Scientist: The target is a phosphoesterase from Bacillota, possibly a single domain of it: MASTRIGVISDTHGLLRNQAREMLQGCQLIIHAGDIDSPSVLGELERIAPTTAVRGNMDWASWANHLRITERIQVDTWSIVVVHNIGDLPSLRDNTDIVIFGHSHKFLQEYRNGLLFLNPGSVGPRRFDIPISMAILTLGAQATVEQKLLESKR

The starting design is a 94-residue minibinder: HLISELYRILERMRESDDEDAYEEFRRFIEDVLRGKNGRYVILNKNMTEKQREDFFKEAAEAVAFAAEAEDEEDREEYFQWLERMLEQLDEILQ

Structure prediction before any mutation:
């Protein structure tokens, strides 16, 4: 039974920590839910795996002109919608399975009417006492989410 | 010209931990991003009001975190965050 390992990351704000790079190794796909702040972050992610990214609040300079507010991804039978701010979520198709978002920097995994809502948290600079966080989403017969907590400074 | 002044103040913050420099930076970035005076009209043409507010809010947070940081590595991370924000602003002003 084949499964797809997806790195889910958000709110890097120009910083891609070594621990995040290490945890992303072996992922077949990376999703960045916005507030990238630097094209170098996208370049580093693409060297690890094919990367889909959305435009965040801070992604407005010319390097980010190609980024869309919303992205749709099909992984086998799984339909994923990505948006930075949950308030910008478009009308969902009946077959949507997963919504990935960012902005709040807080990890969230929640089911609403059979739909998985996932915020991986932020791997960028620490804000208050909010954990530095990313997620690994594994898609096969079922969808599973592993939160990965990072130590700062690496 | 305006961005170079922000970089100069940032260096004072980094090198001397001068409380006046932190406040000067915050006020200067607010004037640049939210001001109505003629010297900042170019920003109004290149950024929406929401983009300016988002940028100011994030910059003010980074300054506050840098001012309160007890660990020098954390302080340096916040300064690098501010530098990346200034790089984006510099691009917009070109």
């Amino acid at each position: 039974m084949a499964s797809t390992r997806i790195g889910v990351i958000s709110d890097t704000h120009g910083l891609l920590r070594n621990q995040a790079r290490e945890m992303l190794q072996g992922c077949q796909l990376i999703i960045h839910a916005g507030d990238i702040d630097s094209p170098s972050v996208l370049g580093e992610l693409e060297r690890i795996a094919p990367t889909t990214a959305v435009r965040g609040n801070m992604d407005w300079a010319s390097w980010a002109n190609h980024l869309r507010i919303t992205e749709r991804i099909q992984v086998d039978t799984w339909s994923i919608v990505v948006v930075h701010n949950i308030g910008d979520l478009p009308s969902l198709r009946d077959n949507t399975d997963i919504v990935i978002f960012g902005h709040s920097h807080k990890f969230l995994q929640e089911y609403r009417n059979g739909l998985l809502f996932l915020n991986p948290g932020s791997v960028g600079p620490r804000r208050f006492d909010i954990p530095i966080s990313m997620a690994i989403l594994t898609l096969g017969a079922q969808a599973t989410v592993e939160q990965k907590l990072l130590e700062s400074k690496r | 010209h305006l961005i170079s002044e922000l970089y100069r103040i940032l260096e004072r913050m980094r090198e001397s931990d001068d409380e006046d420099a932190y406040e000067e930076f915050r006020r200067f970035i607010e004037d640049v991003l939210r001001g109505k005076n003629g010297r900042y009209v170019i920003l109004n043409k290149n950024m929406t009001e929401k983009q300016r507010e988002d940028f100011f809010k994030e910059a003010a947070e980074a300054v506050a975190f840098a001012a309160e940081a007890e660990d020098e590595e954390d302080r340096e991370e916040y300064f690098q965050w501010l530098e990346r924000m200034l790089e984006q602003l510099d691009e917009i002003l070109q």

Where do they meet?

Colleague: Every structure and outcome here is computed, not measured. The binder lays helices 4 and 5 across a surface made mostly of loops. At one end, its M47, Q51, F55 and I92 gather around target W60. In the middle, binder E58 and E61 form salt bridges with target R127, while binder F65, Y78 and W81 cover the target's P125 to F128 loop. At the other end, binder D74 and E77 pair with target K153 and R17.

Scientist: The first round swaps binder D to Q at position 71 and I to F at position 92. Does that reduce affinity?

Colleague: No, predicted affinity seems steady, so the starting design remains the incumbent. Binder D71, in a loop, only grazes target K153, and glutamine finds no lasting partner. Phenylalanine at 92 lies against target W60 as isoleucine does, so the ring reaches nothing new. Binder E77 also loses touch with target L15.

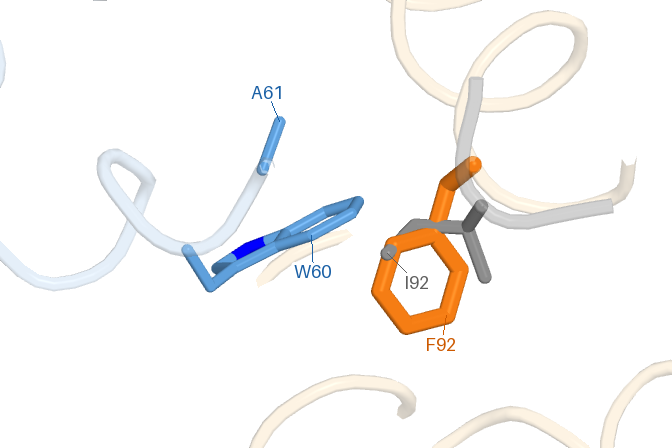
I to F at position 92, with the old side chain in gray, the new one in orange, and target W60 and A61 in blue. In every panel, a dashed line is a polar contact in that particular model; the text goes by what most predictions agree on, which may be fewer bonds.

Scientist: How do E to I at position 58 and F to Y at position 65 change affinity?

Colleague: They probably lower it, according to the prediction. No reliable bound arrangement emerges, so the new contacts are unknown. In the incumbent, E58 hydrogen-bonds to target H13 and pairs with R127, while binder F65 rests on target R127 and F128. Isoleucine cannot make those polar bonds, but tyrosine's added hydroxyl could also be responsible.

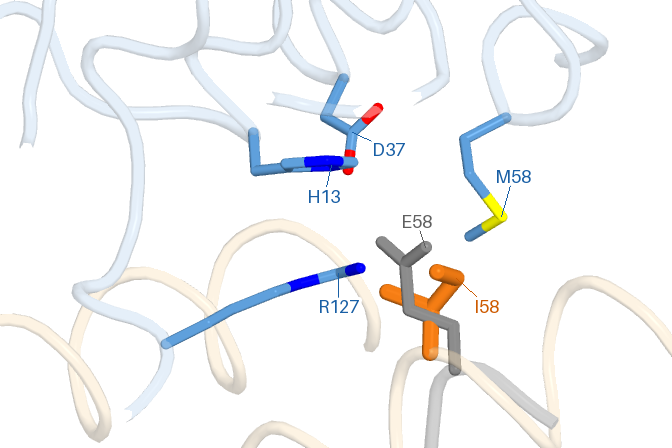
E to I at position 58, with target H13, D37, M58 and R127.

Scientist: I'm curious whether E to W at position 58 and Q to K at position 88 leave the target bound more firmly.

Colleague: No, far less firmly in the prediction, and the binder's placement is uncertain. Tryptophan would remove the salt bridge to target R127 and add considerable bulk. Lysine replaces a neutral amide on helix 5 that bonds to the backbone of target M58. Either could disturb the fit.

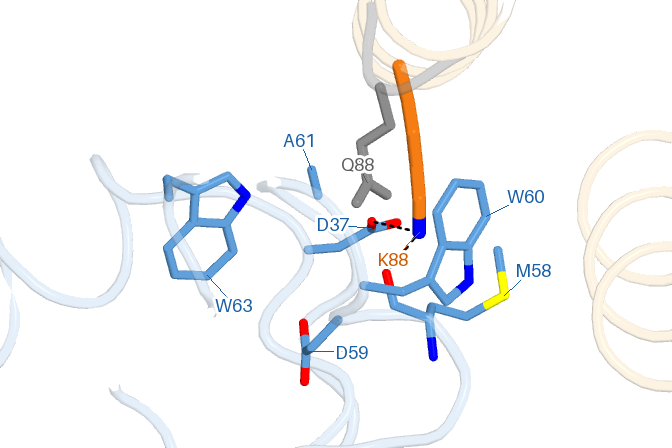
Q to K at position 88, with target D37, M58, W60, A61 and W63.

Scientist: Help me understand what E to N at position 58 and I to L at position 92 do for recognition.

Colleague: Modelled recognition looks essentially the same, and the incumbent stays. Binder N58 still touches target M58 and trades the R127 salt bridge for a hydrogen bond. It loses the bond to target H13, but also removes a negative charge near target D35 and D37, so the effects may cancel. Leucine keeps the contact with target W60.

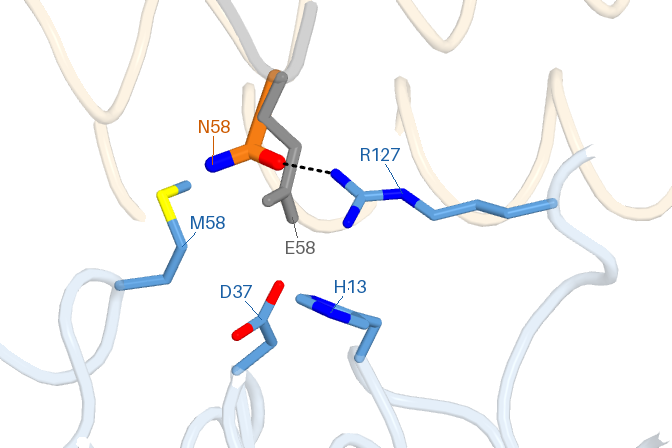
E to N at position 58, with target H13, D37, M58 and R127.

Scientist: Does D to N at position 54 reduce affinity?

Colleague: No, computed affinity seems steady. On helix 4, the aspartate just brushes target N57 and M58, whereas the neutral amide settles against N57. That closer contact brings no evident benefit, and the swap is not kept.

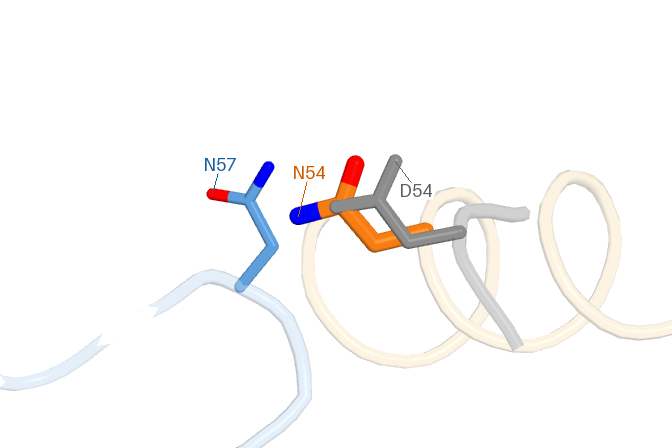
D to N at position 54, with target N57.

Scientist: How do D to S at position 74 and I to V at position 92 change affinity?

Colleague: They probably leave predicted affinity unchanged, so neither carries forward. Serine gives up the salt bridge to target K153, and binder M85 loses contact with target M58. Valine touches target A61 as well as W60. Either the lost contacts contribute little or the new one offsets them.

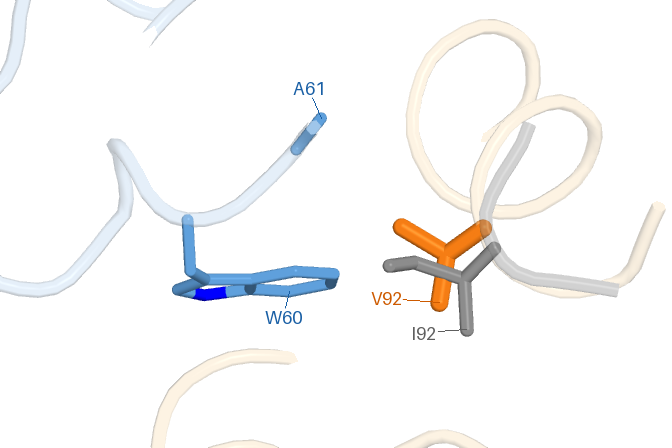
I to V at position 92, with target W60 and A61.

Scientist: Take K to E at position 50, E to K at position 61 and E to D at position 91. Is the target held more firmly?

Colleague: No, less firmly, the prediction says, and it offers no dependable structure to explain why. In the incumbent, K50 has no regular partner, E61 pairs with target R127, and E91 hydrogen-bonds to target S62. Two charge reversals and a shortened acid arrive together, so no single swap can take the blame.

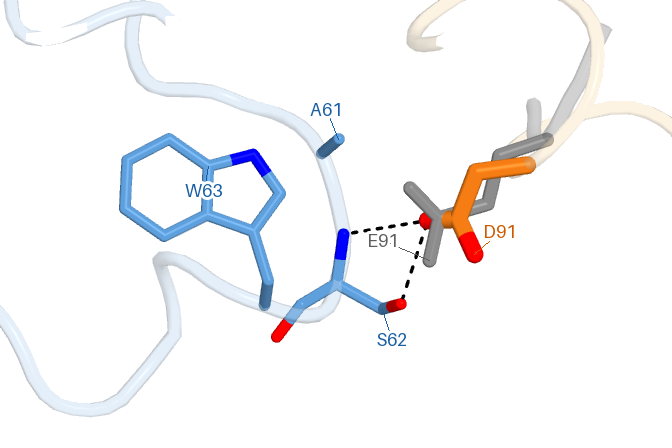
E to D at position 91, with target A61, S62 and W63.

Scientist: I wonder how Q to N at position 88 affects recognition.

Colleague: Predicted recognition improves greatly, and this becomes the incumbent. Glutamine touches target D37 and A61 and hydrogen-bonds to the M58 backbone. Asparagine keeps the A61 contact but bonds instead to the target's D37 backbone and to W63. Binder E91 also gains a bond to the backbone of target S62. The same amide, one carbon closer to the helix, apparently fits these polar groups better.

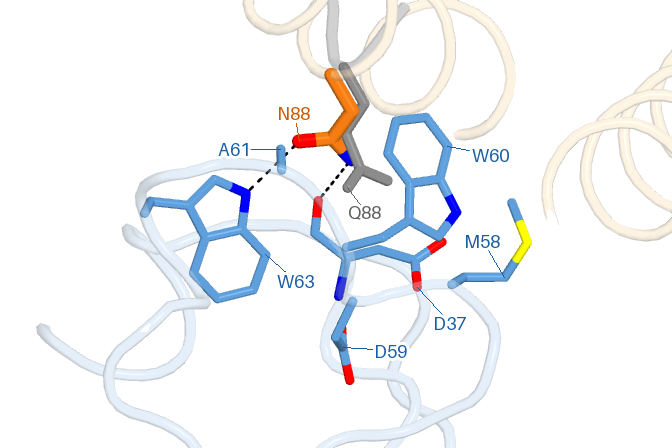
Q to N at position 88, with target D37, M58, A61 and W63.

Scientist: With N88 in place, do R to V at position 84 and E to D at position 91 reduce affinity?

Colleague: No, predicted affinity seems to increase, and both swaps are kept. Binder R84 touches target G14, and the compact valine touches both G14 and D37. Binder D91 preserves glutamate's hydrogen bonds to the side chain and backbone of target S62. Shorter side chains may sacrifice less freedom on binding, though their separate contributions are unknown.

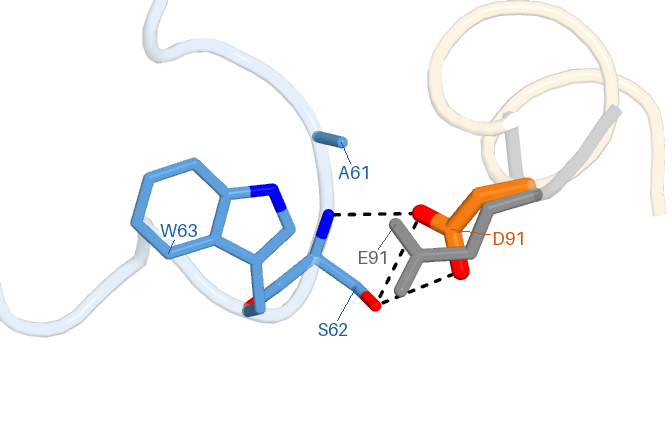
E to D at position 91, with target A61, S62 and W63.

Scientist: How does affinity respond to A to E at position 64, E to D at position 77 and I to V at position 92?

Colleague: It is expected to rise, and all three join the incumbent. Binder D77 retains the contact with target L15 and the salt bridge with R17, while adding contact with P125 and a bridge to R154. Position 64 has no stable partner before or after, and valine touches target W60 and A61, as isoleucine does by now. An acid between the target's arginines is a plausible explanation, but this round doesn't isolate it.

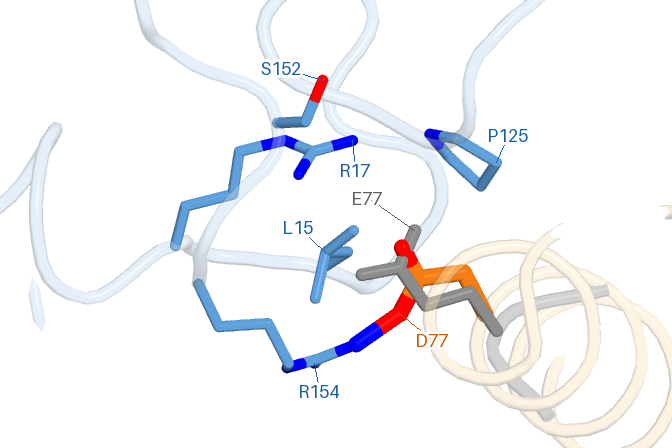
E to D at position 77, with target L15, R17, P125 and R154.

Scientist: Does Y to N at position 78 give a firmer hold than the incumbent has?

Colleague: No, the modelled hold is weaker. Tyrosine lies against target P125 and R126 and bonds to the R126 backbone. Asparagine keeps that bond and adds one to target R127, but loses the ring's packing. The salt bridges from binder E61 to target R127 and binder D77 to target R154 disappear too. Binder W81 and M85 find new contacts, which apparently fail to compensate.

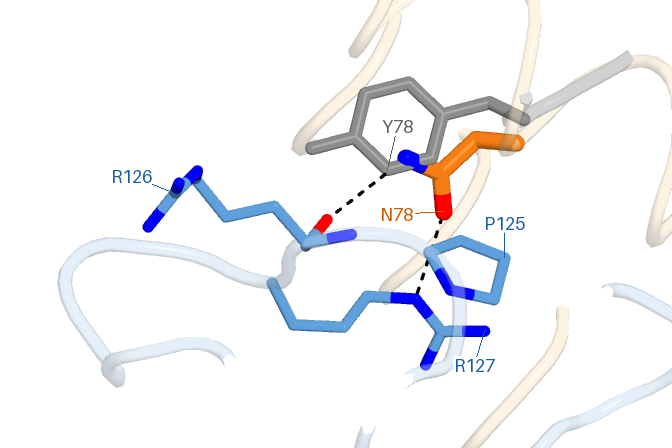
Y to N at position 78, with target P125, R126 and R127.

Scientist: What happens to recognition with E to K at position 61 and E to D at position 73?

Colleague: It looks essentially the same in the prediction, so the incumbent stands. Lysine replaces a salt bridge to target R127 with a nearby like charge. Meanwhile, binder D73 rests on target K153 and R154, which glutamate only skims, and binder D74 gains a hydrogen bond to target S152. Those gains may balance the repulsion, or the bridge may matter little.

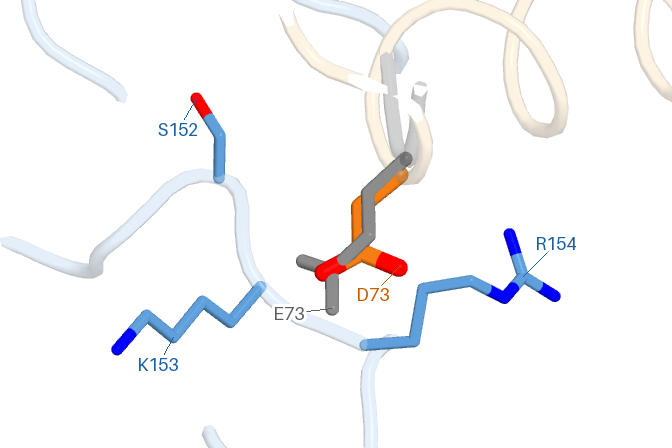
E to D at position 73, with target S152, K153 and R154.

Scientist: Does H to S at position 1 reduce affinity?

Colleague: No, computed affinity seems steady, and the swap is dropped. Neither residue engages the target from the binder's terminal loop. A salt bridge appears between binder D71 and target K153, with no clear link to the swap.

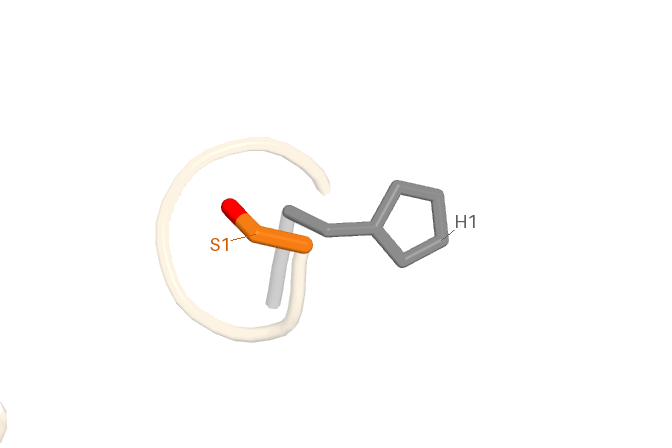
H to S at position 1, with no target residue close enough to draw.

Scientist: How does E to A at position 68 change affinity?

Colleague: Predicted affinity probably stays where it is, as does the incumbent. This helix 4 position makes no persistent target contact with either side chain. Binder N88 loses its contact with target W60, at no apparent cost.

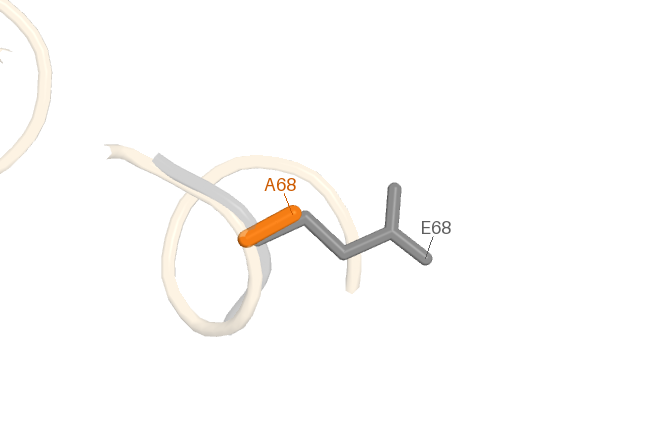
E to A at position 68, with no target residue close enough to draw.

Scientist: I'm curious whether Y to W at position 78 leaves the target bound more firmly.

Colleague: No, it is predicted to be bound less firmly. Tryptophan keeps the contact with target P125 and the bond to the R126 backbone, but leans on R127 instead of R126. Binder W81 leaves target P125 and R127 for D37 and M58. The larger ring may displace its neighbour, which suggests that size and shape matter here as well as aromatic character.

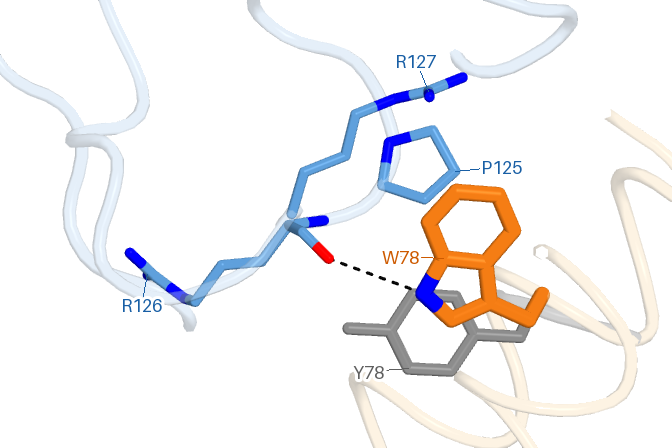
Y to W at position 78, with target P125, R126 and R127.

Scientist: I wonder what E to R at position 58 and D to E at position 74 do for recognition.

Colleague: Modelled recognition suffers badly. Binder R58 bonds to target H13 and pairs with D35, but puts a positive charge beside target R127, glutamate's former partner. Binder D74 pairs with target R126 in the incumbent, whereas E74 finds no lasting contact. Binder D77 also loses its bridges to target R17 and R154, and binder Y78 no longer rests on target R126. Disrupted charge pairing is a likely cause, and either swap could contribute.

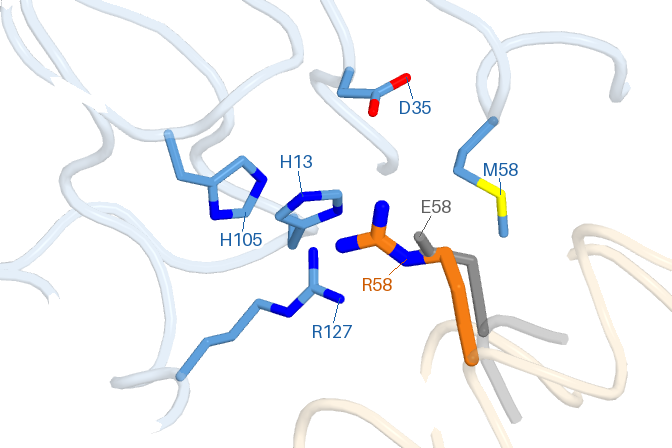
E to R at position 58, with target H13, D35, M58 and R127.

Scientist: Which design comes out best overall?

Colleague: The incumbent from round ten, which is predicted to bind far better than the start. It carries E64, D77, V84, N88, D91 and V92: HLISELYRILERMRESDDEDAYEEFRRFIEDVLRGKNGRYVILNKNMTEKQREDFFKEAAEAVEFAAEAEDEEDREDYFQWLEVMLENLDDVLQ

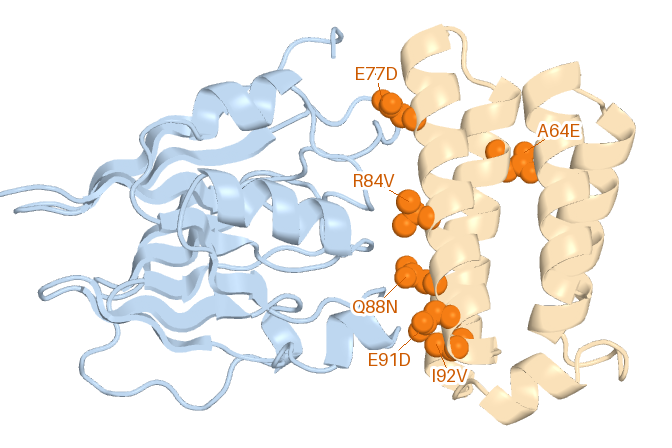
The whole final complex, with the target pale blue, the binder pale orange and side chains that differ from the start as orange spheres.

Scientist: So what does this target want from a binder?

Colleague: The predictions favor compact side chains at several positions along helix 5. The clearest case is binder N88, whose amide reaches target W63 and the D37 backbone. Support for the others comes from combined swaps: aspartate at 77 for target R17 and R154, valine at 84 against target D37, and aspartate at 91 for target S62. Position 92 accepts several hydrophobic side chains beside target W60.

At the target's P125 to F128 loop, they favor aromatic packing flanked by acids. Tyrosine at binder position 78 fares better than asparagine or tryptophan. Binder F65 and W81 also cover that loop, and binder F55 and M85 meet target W60 and M58, though none is tested alone. Position 58 appears to suit glutamate or asparagine, both able to bond to target R127. The predictions argue against isoleucine, tryptophan or arginine there, with the caveat that each comes with another swap. Swaps away from the interface, at binder positions 1 and 68, offer no predicted gain.